Designing a nanobody against glycine cleavage system protein H

The target is glycine cleavage system protein H from Victivallis vadensis: MKLYCKEHLWLERRGNDWLLGLTDYAIAMLGEIIWLEFSNSLDCEQGTAIVTLESSKIAWEIVSPVTAEVIEWNPRLQDDPGLLNRSPEQQGWFCRLRNVQPDPSVWMPCEAYLNYTEGL

The starting nanobody, numbered sequentially along its chain, is: QVQLQESGGGLVQAGGSLRLSCAASGRTDSILFLGWFRQAPGTEREFVAAIFWSLGSRYYADSVKGRFTISIDKAKNTVYLQMNSLKPEDTAVYYCAAKSPGNLFSVPAYWGQGTQVTVSS

All structures and binding changes described here are computed predictions, not laboratory measurements.

1. The first step makes p.Leu55Lys in the nanobody's CDR2, and the predicted effect is negative. A hydrophobic side chain becomes a charged one, but neither version docks reliably, so no contact explains this uncertain result. The starting design remains the current lead.

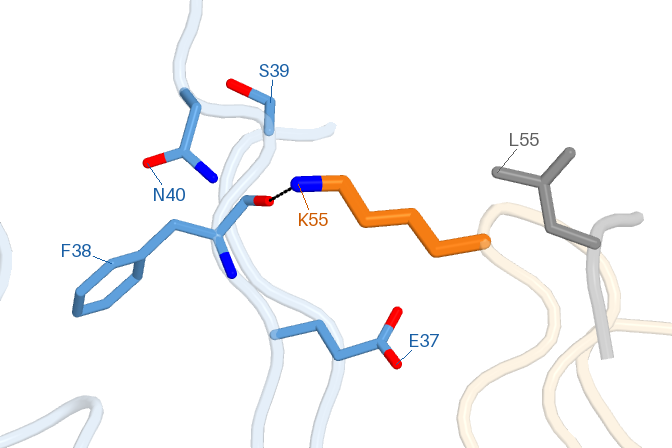
Close-up of p.Leu55Lys near target Glu37, Phe38 and Asn40, with the old binder laid onto the new pose, the old side chain gray, the new one orange and target residues blue. Only one of the repeated predictions is pictured each time, with dashes for its possible hydrogen bonds; the text counts only contacts that most of the models share.

2. With p.Phe52Met/p.Leu55Gln, both in CDR2, the nanobody is expected to be a weaker binder. An aromatic ring becomes a flexible chain and leucine turns polar. The docking remains too uncertain to supply a reason, and the pair is dropped.

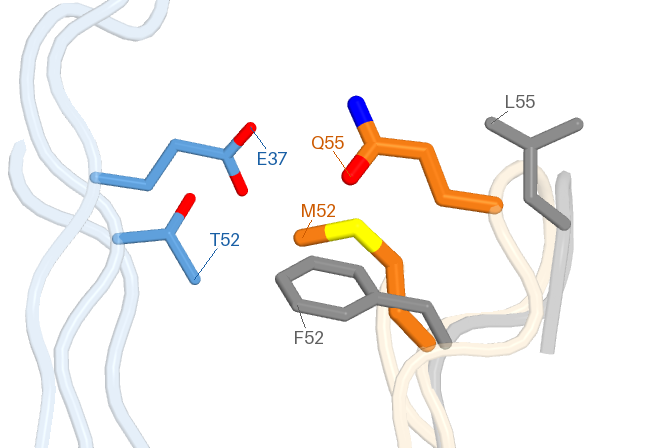
The p.Phe52Met/p.Leu55Gln mutations near target Glu37 and Thr52, with the old binder laid onto the new pose.

3. Combining p.Gly56Ala/p.Ser57Ala/p.Phe105Tyr has a negative predicted effect. CDR2 acquires two alanines and CDR3 a hydroxyl group, again without a dependable binding position to interpret. The current lead is unchanged.

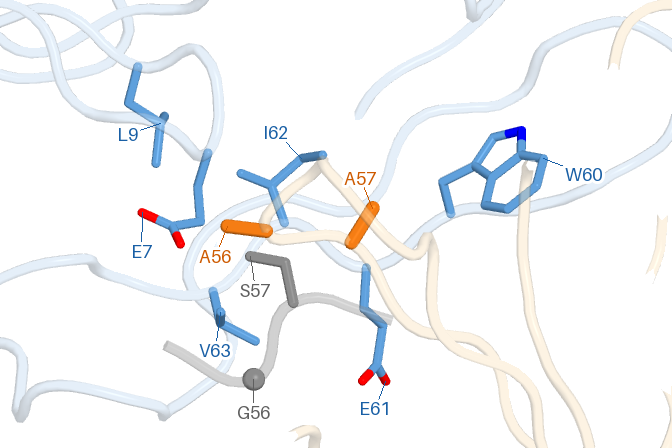
The p.Gly56Ala/p.Ser57Ala mutations with target Glu7, Trp60 and Glu61.

4. The p.Leu32Glu/p.Ser57Gly/p.Arg58Lys variant is expected to be a far stronger binder and becomes the current lead. A well-defined complex now emerges. Glu32 in CDR1 forms a salt bridge with target Lys6. In CDR2, the Gly57 backbone hydrogen-bonds to target Glu7, while Lys58 meets target Glu61 through packing, a salt bridge and a hydrogen bond between backbones. Complementary charges and a close backbone approach plausibly fix the orientation, though the three mutations share the credit.

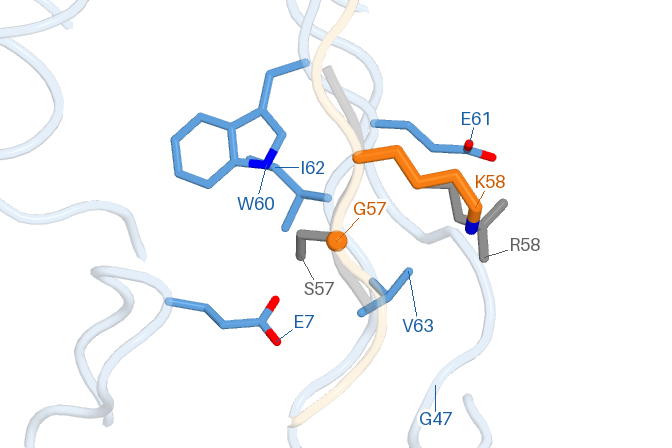
The p.Ser57Gly/p.Arg58Lys mutations with target Glu7, Trp60 and Glu61.

5. For p.Pro101Ser in CDR3, the predicted effect is positive. Proline lies against target Tyr116 and Leu120, whereas serine keeps only Leu120. Meanwhile, binder Phe105 gains a contact with target Lys57, so removing the rigid ring may let the loop settle more favorably. Ser101 is carried forward.

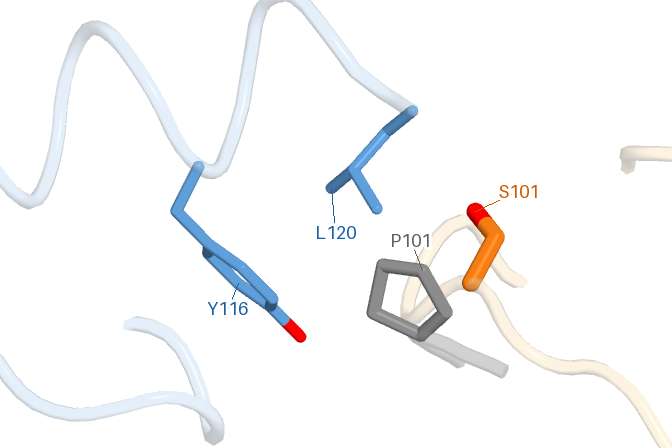
The p.Pro101Ser mutation beside target Tyr116 and Leu120.

6. Introducing p.Leu55Gly/p.Gly102Met has a strongly negative predicted effect. In the current lead, Leu55 of CDR2 rests against target Glu7, Gln46 and Pro65, and its backbone hydrogen-bonds to Glu7. The Gly102 backbone in CDR3 bonds to target His8. The variant has no reliable docking, and this step cannot separate the two mutations. It is discarded.

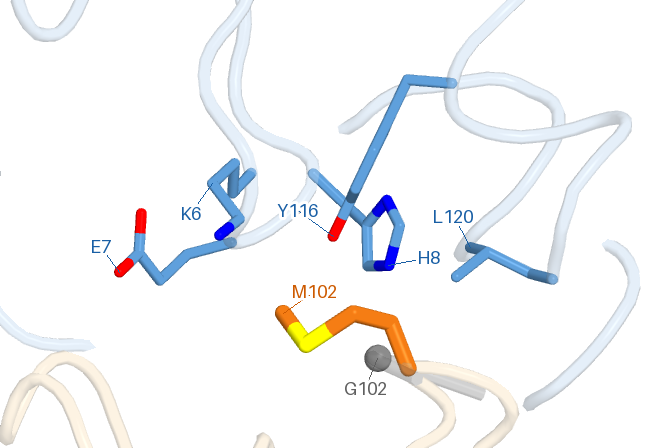
The p.Gly102Met mutation with target Lys6, Glu7, His8 and Tyr116.

7. On its own, p.Leu55Gly is also expected to give a far weaker binder and is rejected. The defined complex again disappears, so this mutation is enough to account for step 6. Glycine can still make backbone hydrogen bonds, which suggests that what matters is leucine's bulk against target Glu7, Gln46 and Pro65, or its restraint on the loop.

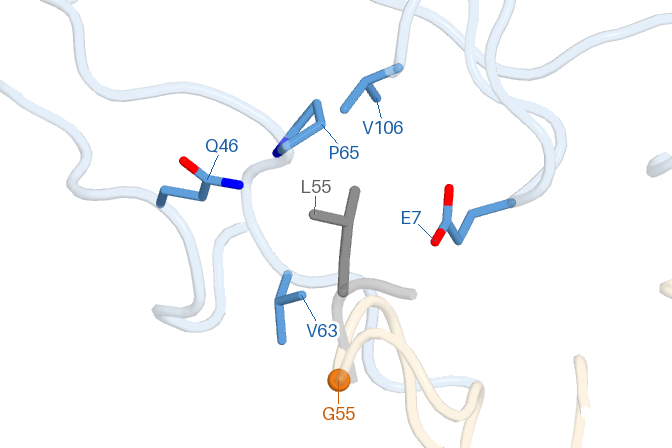
The p.Leu55Gly mutation with target Glu7, Gln46 and Pro65.

8. The predicted effect of p.Phe52Ala/p.Trp53Val/p.Gly102Met is positive, and this variant becomes the current lead. Met102 keeps the backbone bond to target His8 and adds packing against target Lys6, Glu7 and Tyr116. In CDR2, Ala52 retains phenylalanine's contact with target Glu7 but gives up His8 and Trp60. Position 53 makes no persistent contact either way, and binder Leu55 loses target Gln46. Methionine's reach may outweigh these losses, but its contribution is not isolated.

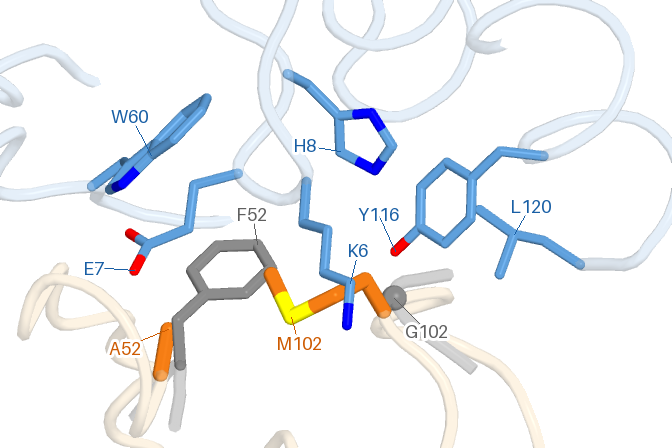
The p.Phe52Ala/p.Gly102Met mutations with target Lys6, Glu7, His8 and Trp60.

9. Adding p.Phe33Leu/p.Leu104Pro is expected to make a stronger binder, and both mutations are kept. Position 33 in CDR1 has no stable target contact before or after. In CDR3, Leu104 reaches only target Ile58, while Pro104 also meets Met29, a suitable partner for its nonpolar ring.

Elsewhere, binder Glu32 gains packing and a hydrogen bond with target Tyr116, and binder Leu55 recovers target Gln46. Binder Tyr59 loses its hydrogen bond to target Trp60, and binder Met102 and Asn103 release target Tyr116 and Leu120, respectively. Either mutation could drive this rearrangement.

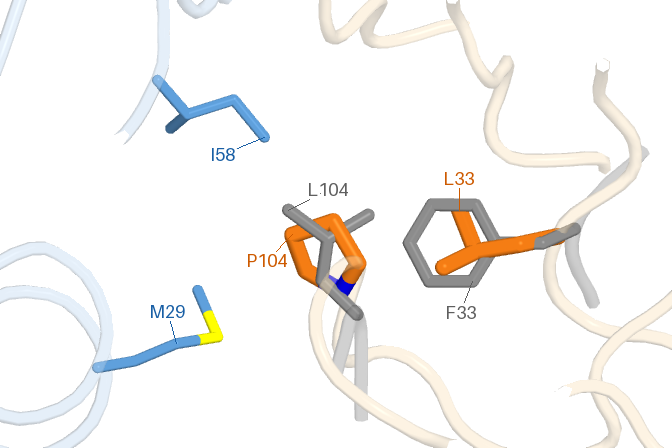
The p.Phe33Leu/p.Leu104Pro mutations with target Met29 and Ile58.

10. With p.Pro104Arg, the predicted effect is strongly negative, so proline stays. Arginine still contacts target Met29 but not Ile58. Binder Met102 loses target Lys6 and its bond to His8, and binder Leu55 loses target Gln46, although binder Tyr59 regains its bond to target Trp60. A long, charged side chain probably suits this hydrophobic patch poorly and unsettles the loop.

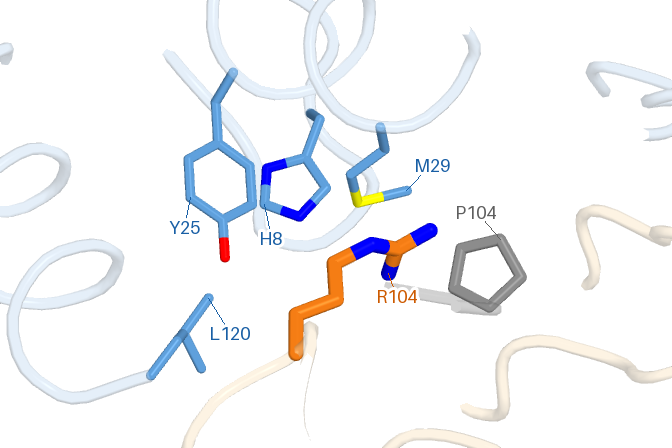
The p.Pro104Arg mutation near target Tyr25 and Met29, with the old binder laid onto the new pose.

11. The p.Gly57Tyr variant is expected to be a far weaker binder and is set aside. The Gly57 backbone bonds to target Glu7, whereas with tyrosine the model finds no trustworthy complex. This part of CDR2 may lack room for a side chain, or need a backbone shape that glycine adopts most easily.

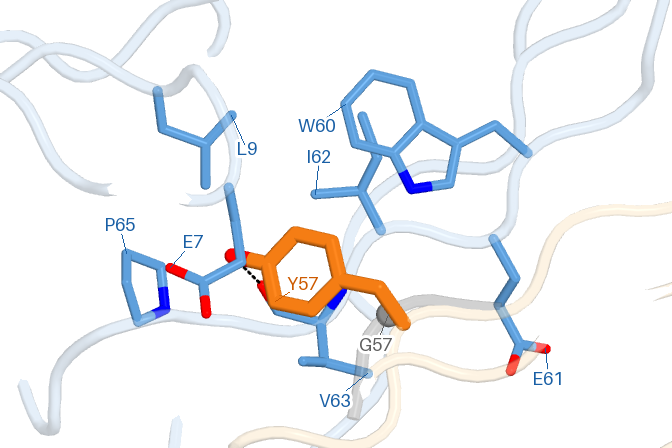
The p.Gly57Tyr mutation with target Glu7, Trp60, Glu61 and Val63.

12. Together, p.Ala52Val/p.Leu55Ile/p.Phe105Gln have a large negative predicted effect and are not retained. The docking becomes unreliable. Valine and isoleucine branch close to the backbone and might crowd CDR2 where it meets target Glu7. Polar glutamine replaces a ring that rests on target Met29, Lys57 and Ile58. Any of these could be responsible.

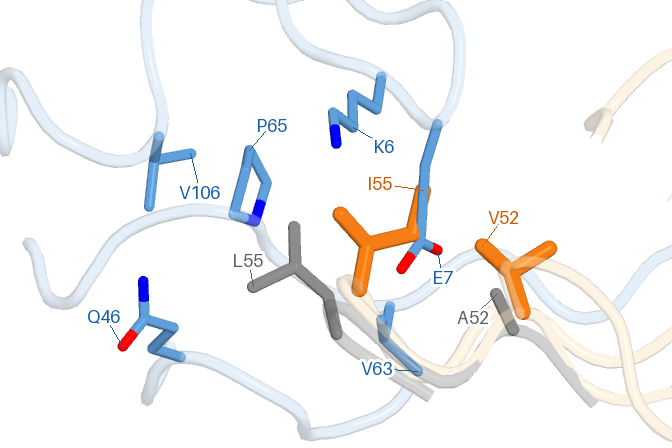
The p.Ala52Val/p.Leu55Ile mutations near target Glu7, Gln46 and Pro65, with the variant laid onto the earlier design's pose.

13. A far weaker binder is expected from p.Glu32Asp/p.Asn103Gly/p.Pro104Val, and the current lead stands. The shorter Asp32 keeps the salt bridge to target Lys6 but no longer reaches Tyr116. Gly103 trades asparagine's packing on target Met29 for a glancing contact with Leu120, and Val104 keeps Met29 but loses Ile58. Binder Gly56 also loses its backbone bond to target Glu7. New contacts from binder Tyr59 and Met102 apparently do not compensate.

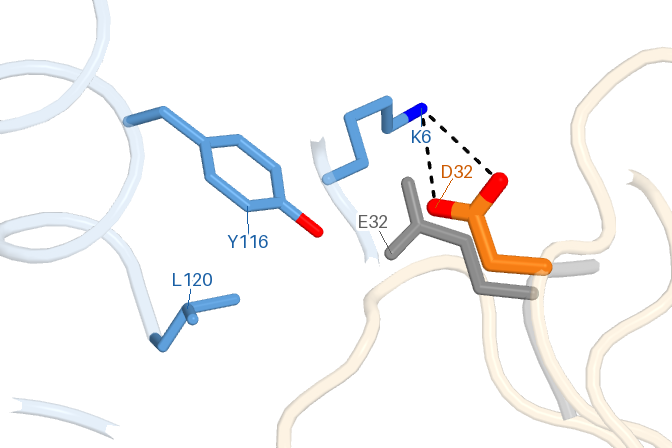
The p.Glu32Asp mutation with target Lys6, Tyr116 and Leu120.

14. For p.Tyr59Lys in CDR2, the predicted effect is strongly negative, and tyrosine is retained. Both residues lie against target Ile58 and Trp60, so those contacts alone do not explain the result. Binder Pro104 loses target Ile58, while binder Ser101 and Met102 gain target Leu120 and His8, respectively. An aromatic ring may cover this nonpolar surface better than lysine, whose positive charge could also be unwelcome.

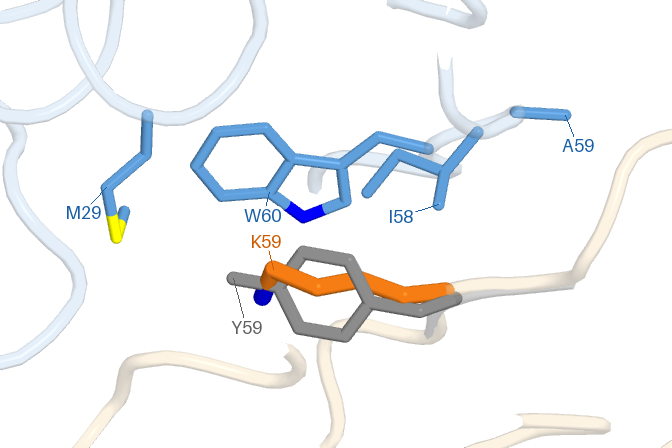
The p.Tyr59Lys mutation with target Met29, Ile58 and Trp60.

15. The combination p.Gly57Leu/p.Tyr59Met/p.Phe105Met is expected to be a far weaker binder and is dropped. No dependable complex remains. Bulk at position 57 echoes step 11, but the nanobody also loses two aromatic rings that contact target Ile58, so the cause is unresolved.

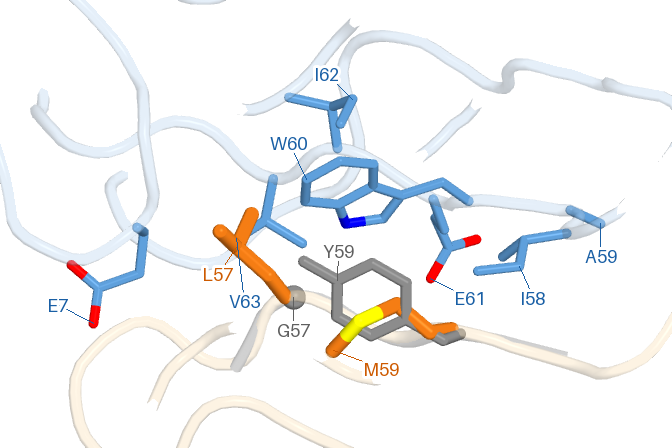
The p.Gly57Leu/p.Tyr59Met mutations with target Glu7, Ile58 and Trp60.

16. The predicted effect of p.Ala52Ser/p.Leu55Gly/p.Met102Thr is strongly negative, leaving the current lead in place. Ser52 only grazes target Glu7, and Gly55 exchanges leucine's contacts for a light brush with target Glu7 and Val63. Thr102 hydrogen-bonds to target His8 and Tyr116 but lacks methionine's packing on Lys6 and Glu7. Binder Glu32 loses target Tyr116 and binder Gly57 its bond to target Glu7, while binder Gly56 gains one to target Trp60. As step 7 suggests, removing Leu55 may suffice to explain the decline.

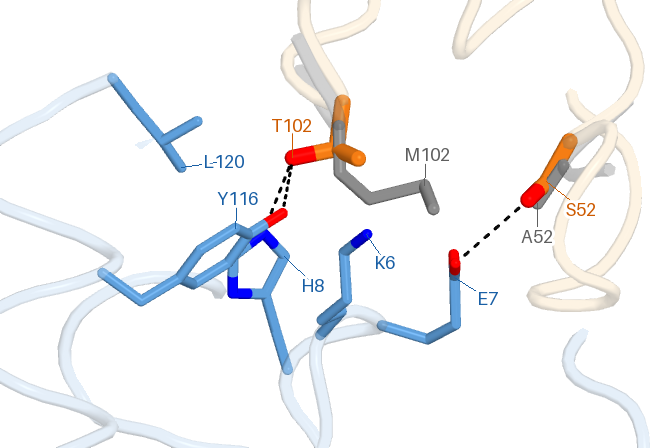
The p.Ala52Ser/p.Met102Thr mutations with target Lys6, Glu7, His8 and Tyr116.

17. With p.Lys58Leu/p.Tyr59Arg/p.Asn103Ile, the nanobody is expected to be a far weaker binder, and the set is rejected. The docking is no longer credible. Leucine cannot make lysine's salt bridge to target Glu61, arginine repeats the positive charge of step 14, and isoleucine replaces an asparagine that rests on target Met29. Their separate effects are unknown.

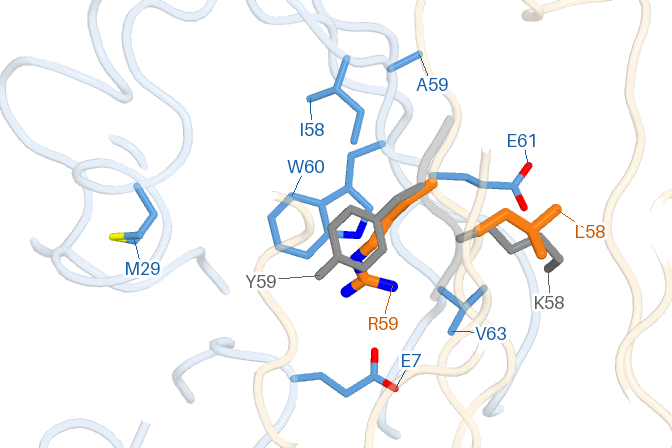
The p.Lys58Leu/p.Tyr59Arg mutations with target Ile58, Trp60 and Glu61.

18. Making p.Ser54Tyr/p.Pro104Thr/p.Phe105Tyr has a large negative predicted effect, and none is kept. Tyr54 in CDR2 loses serine's hydrogen bond to target Glu7. Thr104 makes only faint contact with target Met29 and Ile58. Tyr105 still rests on Met29 and bonds to its backbone, but leaves target Lys57 and Ile58. Contacts shift elsewhere too, including a new backbone bond between binder Asp62 and target Lys57. The added polar bonds seemingly fail to replace what is lost.

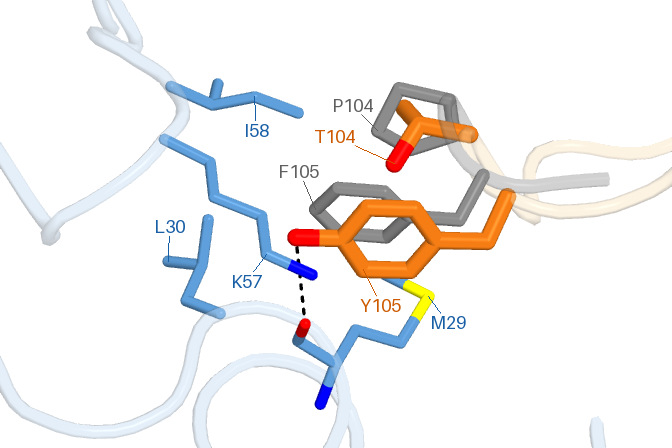
The p.Pro104Thr/p.Phe105Tyr mutations with target Met29, Lys57 and Ile58.

The best design overall comes from step 9 and carries the mutations of steps 4, 5, 8 and 9. It has a confidently modelled interface and is expected to be a far stronger binder than the starting nanobody.

Its sequence is: QVQLQESGGGLVQAGGSLRLSCAASGRTDSIELLGWFRQAPGTEREFVAAIAVSLGGKYYADSVKGRFTISIDKAKNTVYLQMNSLKPEDTAVYYCAAKSSMNPFSVPAYWGQGTQVTVSS

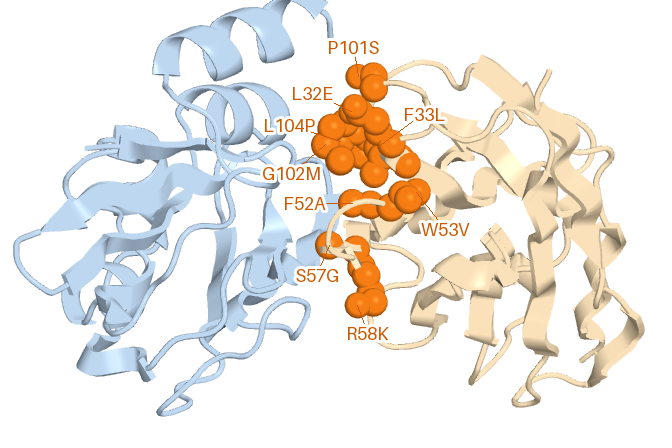
The whole final complex, with the target pale blue, the binder pale orange and side chains that differ from the start shown as orange spheres.

The predictions favor a compact CDR2 around target Glu7, with small Ala52, hydrogen-bonding Ser54, hydrophobic Leu55 and close backbone contacts from Gly56 and Gly57. Complementary charges flank it: binder Glu32 pairs with target Lys6 and is long enough to reach Tyr116, while binder Lys58 pairs with target Glu61. Binder Met102 adds a long nonpolar chain over target Lys6 and Glu7.

The target patch formed by Met29, Ile58 and Trp60 appears to prefer nonpolar rings, supplied by binder Tyr59, Pro104 and Phe105, with Asn103 alongside. The nanobody framework also contributes, though no step tests it. Its Phe47 contacts target Ile58, its Tyr60 backbone bonds to target Ala59, and its Lys65 forms a salt bridge with target Glu54, near the like charge of binder Asp62.

The clearest predicted changes to avoid in the binder, each tested alone, are glycine at 55, tyrosine at 57, lysine at 59 and arginine at 104. The other preferences rest on combined mutations or modelled contacts and are more tentative.